The starting design was a nanobody modelled against a DUF2299 domain-containing protein from Sulfolobaceae, where it sat across several strands and their neighbouring loops. Every statement here about structure or binding comes from computation, not from experiment.

Target: MDSDIVDLFKELGMKVEKGKGEGLYFHVTVSPPVGNAPAVSIIRPNANSKYYIVTMLIELDISRVTSEKIKRVLIELAKMNVEAFMNPPDKPNLIQIAKLLYSEGLTKNEVINAVTLVKNAGFLAYNLIYD

Starting nanobody: QVQLQESGGGSVQAGGSLRLSCVASGSNFRITSLDWYRQAPGKQRELVAGINSNKETAYGDFVKGRFTISRDNAKNTVYLQMDSLKPEDTAVYYCAAIIMNEGLRANEYWGHGTQVTVSS

Here is the predicted structure of the unmutated complex.
Amino acid sequence: MDSDIVDLFKELGMKVEKGKGEGLYFHVTVSPPVGNAPAVSIIRPNANSKYYIVTMLIELDISRVTSEKIKRVLIELAKMNVEAFMNPPDKPNLIQIAKLLYSEGLTKNEVINAVTLVKNAGFLAYNLIYD
Amino acid sequence: QVQLQESGGGSVQAGGSLRLSCVASGSNFRITSLDWYRQAPGKQRELVAGINSNKETAYGDFVKGRFTISRDNAKNTVYLQMDSLKPEDTAVYYCAAIIMNEGLRANEYWGHGTQVTVSS
């Protein structure tokens, strides 16, 4: 399954690279082949994990973050069936967007859709903070 | 940190029903999924059913519509309704919580397990 995910995104023409996450059994990043767009991580934390986490990290300029923008981001992301985490929660310098996919019965389309969803949610959050 | 406590296991005849419960306590984290796994002697632990924070569910192929997972977010409790039980369902059933809390990390928390025994 892990290698099928790698092959899938390579076949779709994406840049797939080994991720740098410490202690992760499986970690790849998926990004467009050209440009500096932020990558989406696909991880399986342990060899016996029966799920994947599709996630994107967005570093924030803390001077641009307001409580109103954070509230807006959380409201908009709630509409997209993703999880969003603010770290630290009251004045974050990092937003993490995540989607958990169970491995049982997981299809290629579901993986593609999750990567697209997380990427779109990340772009929305970025635009709401820096608008 | 999260503590998980299973209940509802026991012995039943084939064709019978059981309802498992798992309560998560001590959590300040958003629980990304609450899942049921099982492990029979000499076998690998396998997913029985899972439910994520968006209430999307997954079931192991062996379930074949016999089990239903549900989640009460207010009580941090997950339930597994097991109907039409077969002797092959005999195993220790474990509750698991998956929590996203630090960058690319997902922490797994496991209960102690509850025995389910199905006699023919």

Numbering is sequential along each chain rather than by an antibody scheme. In CDR1, T32 and D35 hydrogen-bonded to target E83 and Y102, respectively. CDR2 also lay against target Y102, and its E56 formed a salt bridge with target K99. In CDR3, I98, M100 and L104 covered a largely hydrophobic surface including target Y51, I53, L57, F85 and L100, while E108 hydrogen-bonded to target N46, S49 and Y51. Each mutant was built on, and compared with, the best design so far, called the template. All edits were to the binder.

With D35Y in CDR1, predicted affinity fell sharply. The aspartate had packed against target Y102 and hydrogen-bonded to it. The mutant could not be placed on the target with confidence, so its contacts are unknown. A bulky ring probably could not fit where a short polar group had met the tyrosine.

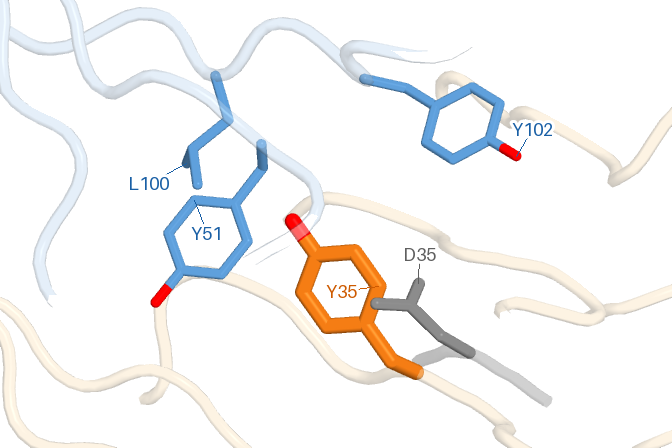
D35Y beside target Y51, L100 and Y102, with the old side chain gray, the new one orange and target residues blue. Each close-up shows one of several predicted models, with close polar atoms joined by dashes; some don't hold up in repeat predictions, and the text doesn't count them.

G50P+Y59F+I98V brought a steep fall in predicted affinity. In CDR2, G50 and Y59 had only grazed target Y102 and E104, whereas I98 in CDR3 had rested on target Y51 and L100. No reliable binding mode emerged. Proline may have strained the backbone and valine would cover less hydrophobic surface, but their effects could not be separated.

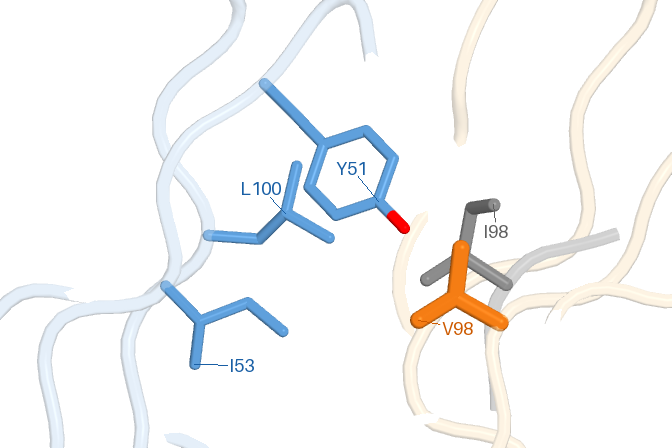
I98V with target Y51, I53 and L100.

Predicted affinity fell for E56S+Y59F+I98F. Serine at CDR2 position 56 gave up the salt bridge to target K99, and F59 made no stable contact. F98 kept target Y51 but no longer packed on target L100, which binder S33 also left. New contacts from binder L47 and M100 evidently did not compensate. Either the missing charge pair or the poorer packing could have been responsible.

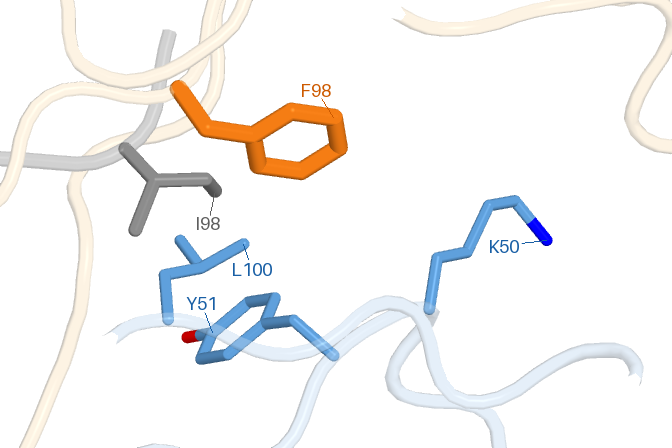
I98F with target K50, Y51 and L100.

T32V+S33P+L104I lowered predicted affinity greatly. Valine has threonine's shape without its hydroxyl, and V32 lay against target F85 with no hydrogen bond to target E83. P33 still met target L100, though proline could have distorted CDR1. In CDR3, I104 added target L24, H27 and T55 to the L57 that leucine had touched. That wider contact suggests the cost lay in CDR1, although no edit was isolated.

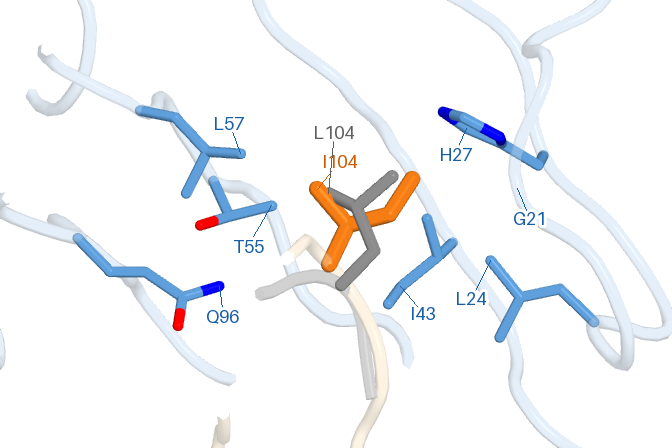
L104I with target G21, L24, H27, I43, T55, L57 and Q96.

For T32S alone, predicted affinity rose. Serine kept the hydrogen bond to target E83 while shedding threonine's packing against target E83 and L100. Elsewhere, binder N54 and E56 gained hydrogen bonds to target N81, and binder M100 reached target A98. Removing the methyl group while keeping the hydroxyl may have let the neighbouring loops settle closer. This mutant became the template.

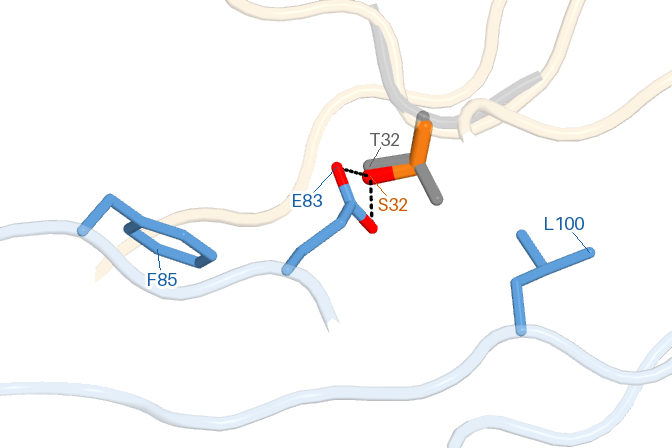
T32S with target E83, F85 and L100.

S33L+S53M+Y59H left predicted affinity about level. L33 added target Y51 to the L100 and Y102 that serine touched in this template. In CDR2, M53 packed on target E83 as serine had, and H59 remained at the fringe near target E104. Binder N52 lost its hydrogen bonds to target L100 and Y102, and E56 lost its bond to target N81. Extra packing seemed to be traded for polar contacts, and the template stayed.

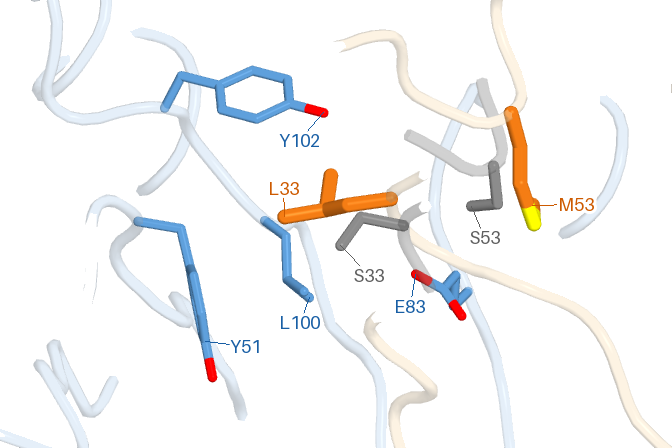
S33L and S53M with target Y51, E83, L100 and Y102.

A large fall in predicted affinity followed G50I+E56W+E108M. Binder E56 had engaged target N81 and K99, and E108 had bonded to target N46, S49 and Y51. Neither tryptophan nor methionine can stand in for a carboxylate, and isoleucine added bulk where glycine had skimmed target Y102. Any of these could have mattered, as the mutant had no dependable placement to inspect.

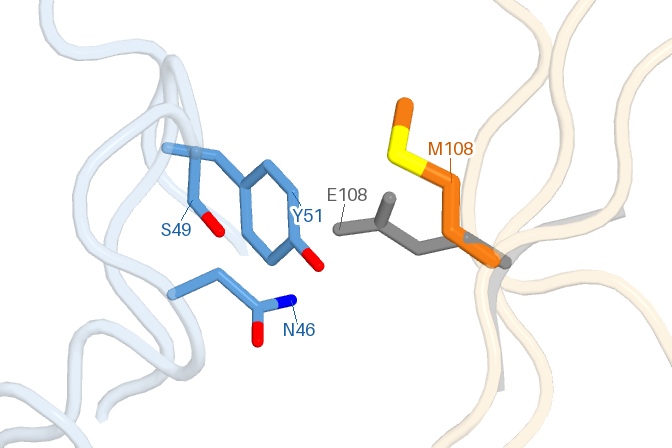
E108M, with the mutant laid onto the earlier design's pose, near target N46, S49 and Y51.

Under S33L+G50T+I51V, predicted affinity dropped far below the template's. S33 had touched target L100 and Y102, G50 had brushed Y102, and binder I51 had made a backbone hydrogen bond with it. The modelled complex was again uncertain. S33L had been tolerated in another combination, which points toward the CDR2 edits. Every mutant replacing G50 fared this badly, hinting at little room there, though each carried other edits.

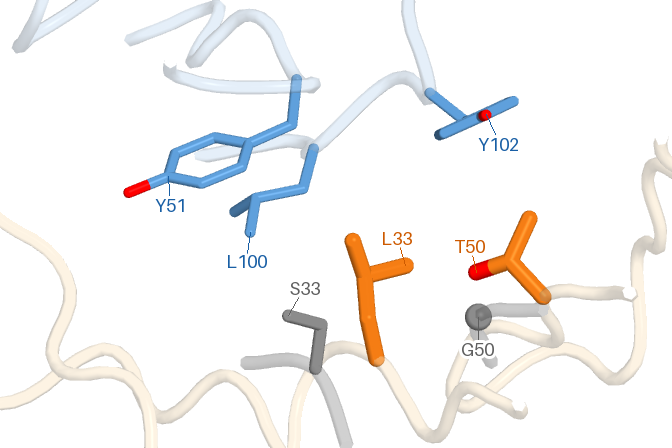
S33L and G50T with target Y51, L100 and Y102.

N52D in CDR2 made little difference to predicted affinity. Aspartate kept the backbone hydrogen bond with target Y102, but lost the packing on that residue and the bond to the backbone of target L100, as expected when a donor amide becomes a carboxylate. Binder M100 gained target E83, while N54 lost its bond to target K99. The asparagine's contacts appeared dispensable, and the template was unchanged.

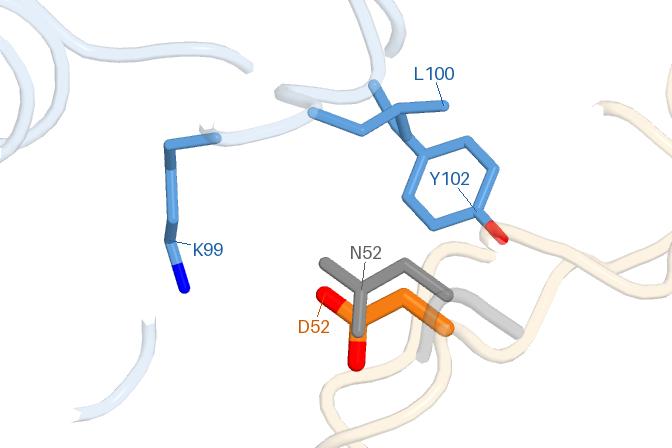
N52D with target K99, L100 and Y102.

Predicted affinity rose with S33A+N52D+L104Y. Leucine 104 had packed only on target I43 in this template, whereas tyrosine spread over target H27, I43, T55 and L57. A33 kept target L100 but left Y102, and D52 only brushed target K99 and Y102. A broad ring plausibly suits that mixed polar and hydrophobic patch. N52D alone had been neutral, but the shares of S33A and L104Y were unresolved. All three edits entered the template.

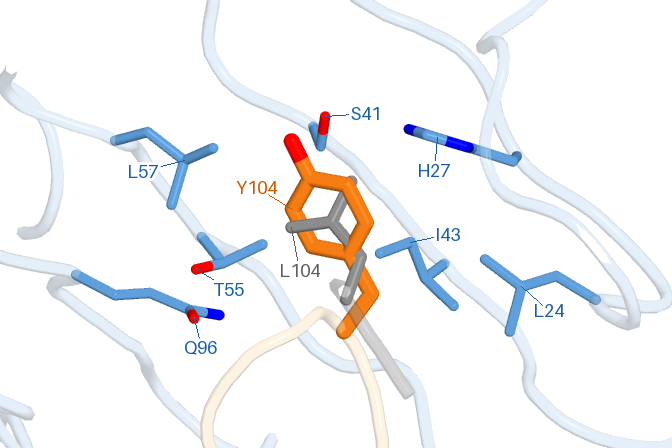
L104Y with target L24, H27, S41, I43, T55, L57 and Q96.

Y104V caused predicted affinity to fall. Valine retained target H27 but no longer reached I43, T55 or L57. Binder R30 and S53 found new contacts with target F85 and E83, respectively, while E56 lost its bond to target N81. As a single edit, this showed that tyrosine was favored over valine, most likely because it covered more of the strands.

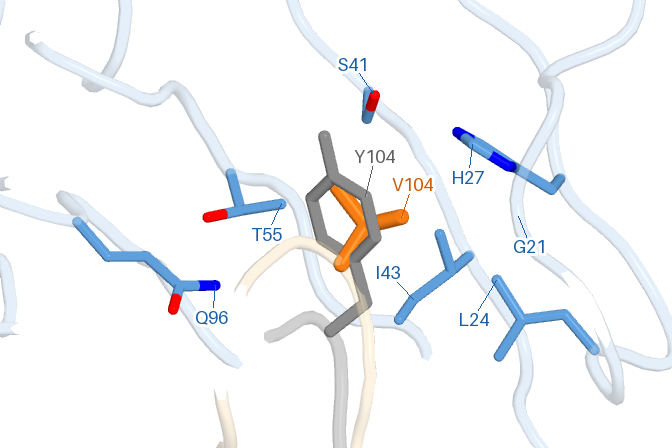
Y104V with target G21, L24, H27, S41, I43, T55 and Q96.

After M100L in CDR3, predicted affinity was essentially unchanged. Leucine packed on the same target residues as methionine: I53, E83, A98, K99 and L100. The site seemed to accept either aliphatic side chain, and the template kept methionine.

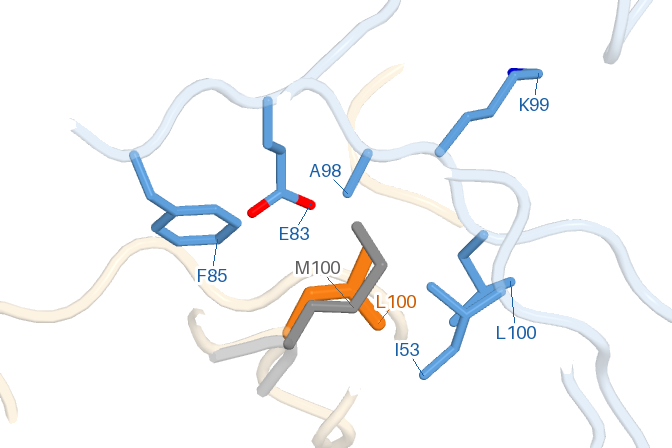
M100L with target I53, E83, F85, A98, K99 and L100.

D35T+D52G+N101V sent predicted affinity sharply down. T35 still hydrogen-bonded to target Y102 but no longer packed against it. G52 only skimmed that tyrosine, and V101 in CDR3 was as peripheral as asparagine had been, near target F85. Binder R30, Y37 and E56 lost contacts with target E83, K50 and N81, respectively. The interface may have loosened broadly, with no single edit clearly to blame.

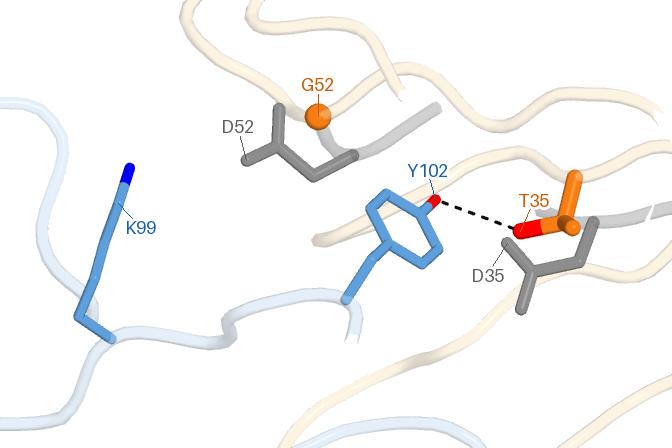
D35T and D52G with target K99 and Y102.

Predicted affinity declined with S53A+M100F+Y104H. A53 packed on target E83, which serine had only grazed. F100 gained target F85 and lost K99, while H104 touched the same residues as tyrosine. Binder R30 gained a salt bridge to target E83, but A33, L47 and E102 lost packing. The rigid phenylalanine may have displaced its neighbours, or the smaller histidine may have covered its patch less well.

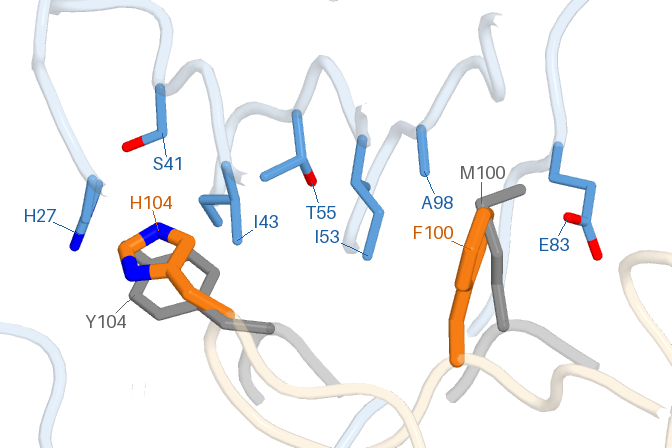
Y104H and M100F with target H27, S41, I43, I53, T55, E83 and A98.

R105S in CDR3 barely moved predicted affinity. Arginine had only brushed target E22 and I53, and serine still brushed I53. With no steady salt bridge to lose, the charge apparently contributed little. The template kept arginine.

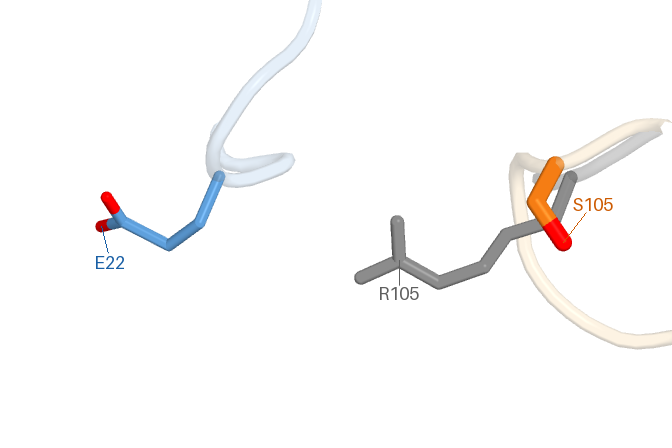
R105S with target E22.

For F29S+M100L+N101R, predicted affinity rose. Neither side chain at CDR1 position 29 made stable contact with the target. Binder L100 matched methionine's contacts, and R101 only grazed target F85 and Q96, as asparagine had. M100L alone had been neutral, which points to the other edits or the combination, but the contacts do not explain the gain. All three were carried forward.

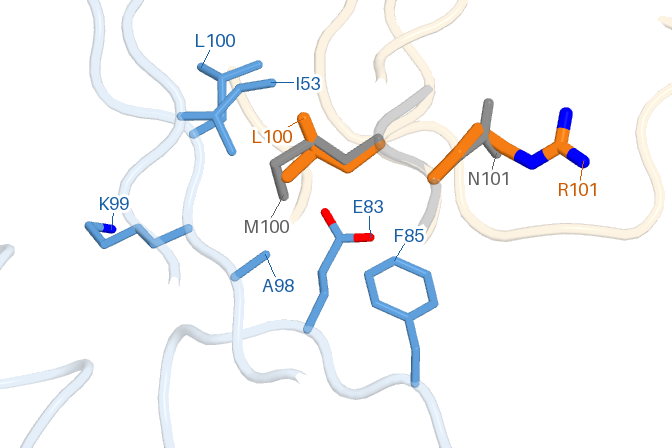
M100L and N101R with target I53, E83, F85, A98, K99 and L100.

That mutant was the best design overall. It differed from the start by F29S+T32S+S33A+N52D+M100L+N101R+L104Y, with much higher predicted affinity and a confidently modelled interface.

Final nanobody: QVQLQESGGGSVQAGGSLRLSCVASGSNSRISALDWYRQAPGKQRELVAGIDSNKETAYGDFVKGRFTISRDNAKNTVYLQMDSLKPEDTAVYYCAAIILREGYRANEYWGHGTQVTVSS

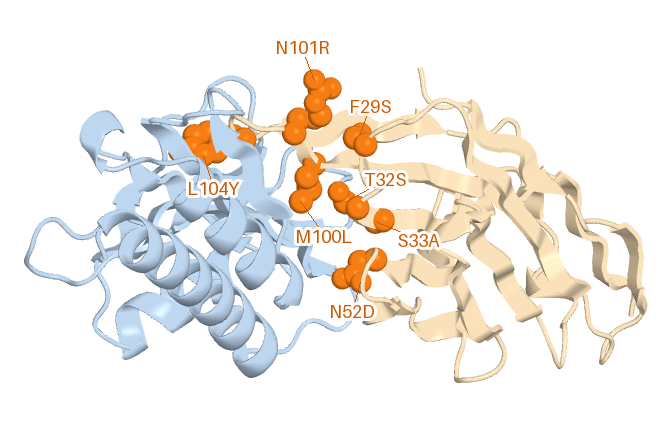
The final complex, with the target pale blue, the binder pale orange and side chains that differ from the start as orange spheres.

Against this target, the predictions favor hydrophobic cover from CDR3, flanked by short or charged polar groups. Binder position 104 did best with tyrosine across target H27, I43, T55 and L57. Position 100 took methionine or leucine against target I53, A98 and L100, and isoleucine at 98 covered target Y51 and L100. Around these, the favored residues were serine at 32 for target E83 and aspartate at 35 for target Y102. Glutamates at 56, for target N81 and K99, and at 108, for target Y51, also look worth keeping.

The clearest things to avoid, by prediction, are a bulky ring at binder position 35 and a small side chain such as valine at 104. Replacing G50 or I98, removing the hydroxyl at 32 and losing either glutamate also accompanied lower predicted affinity, though only in combined edits. Binder position 105 was tolerant, and position 52 accepted asparagine or aspartate.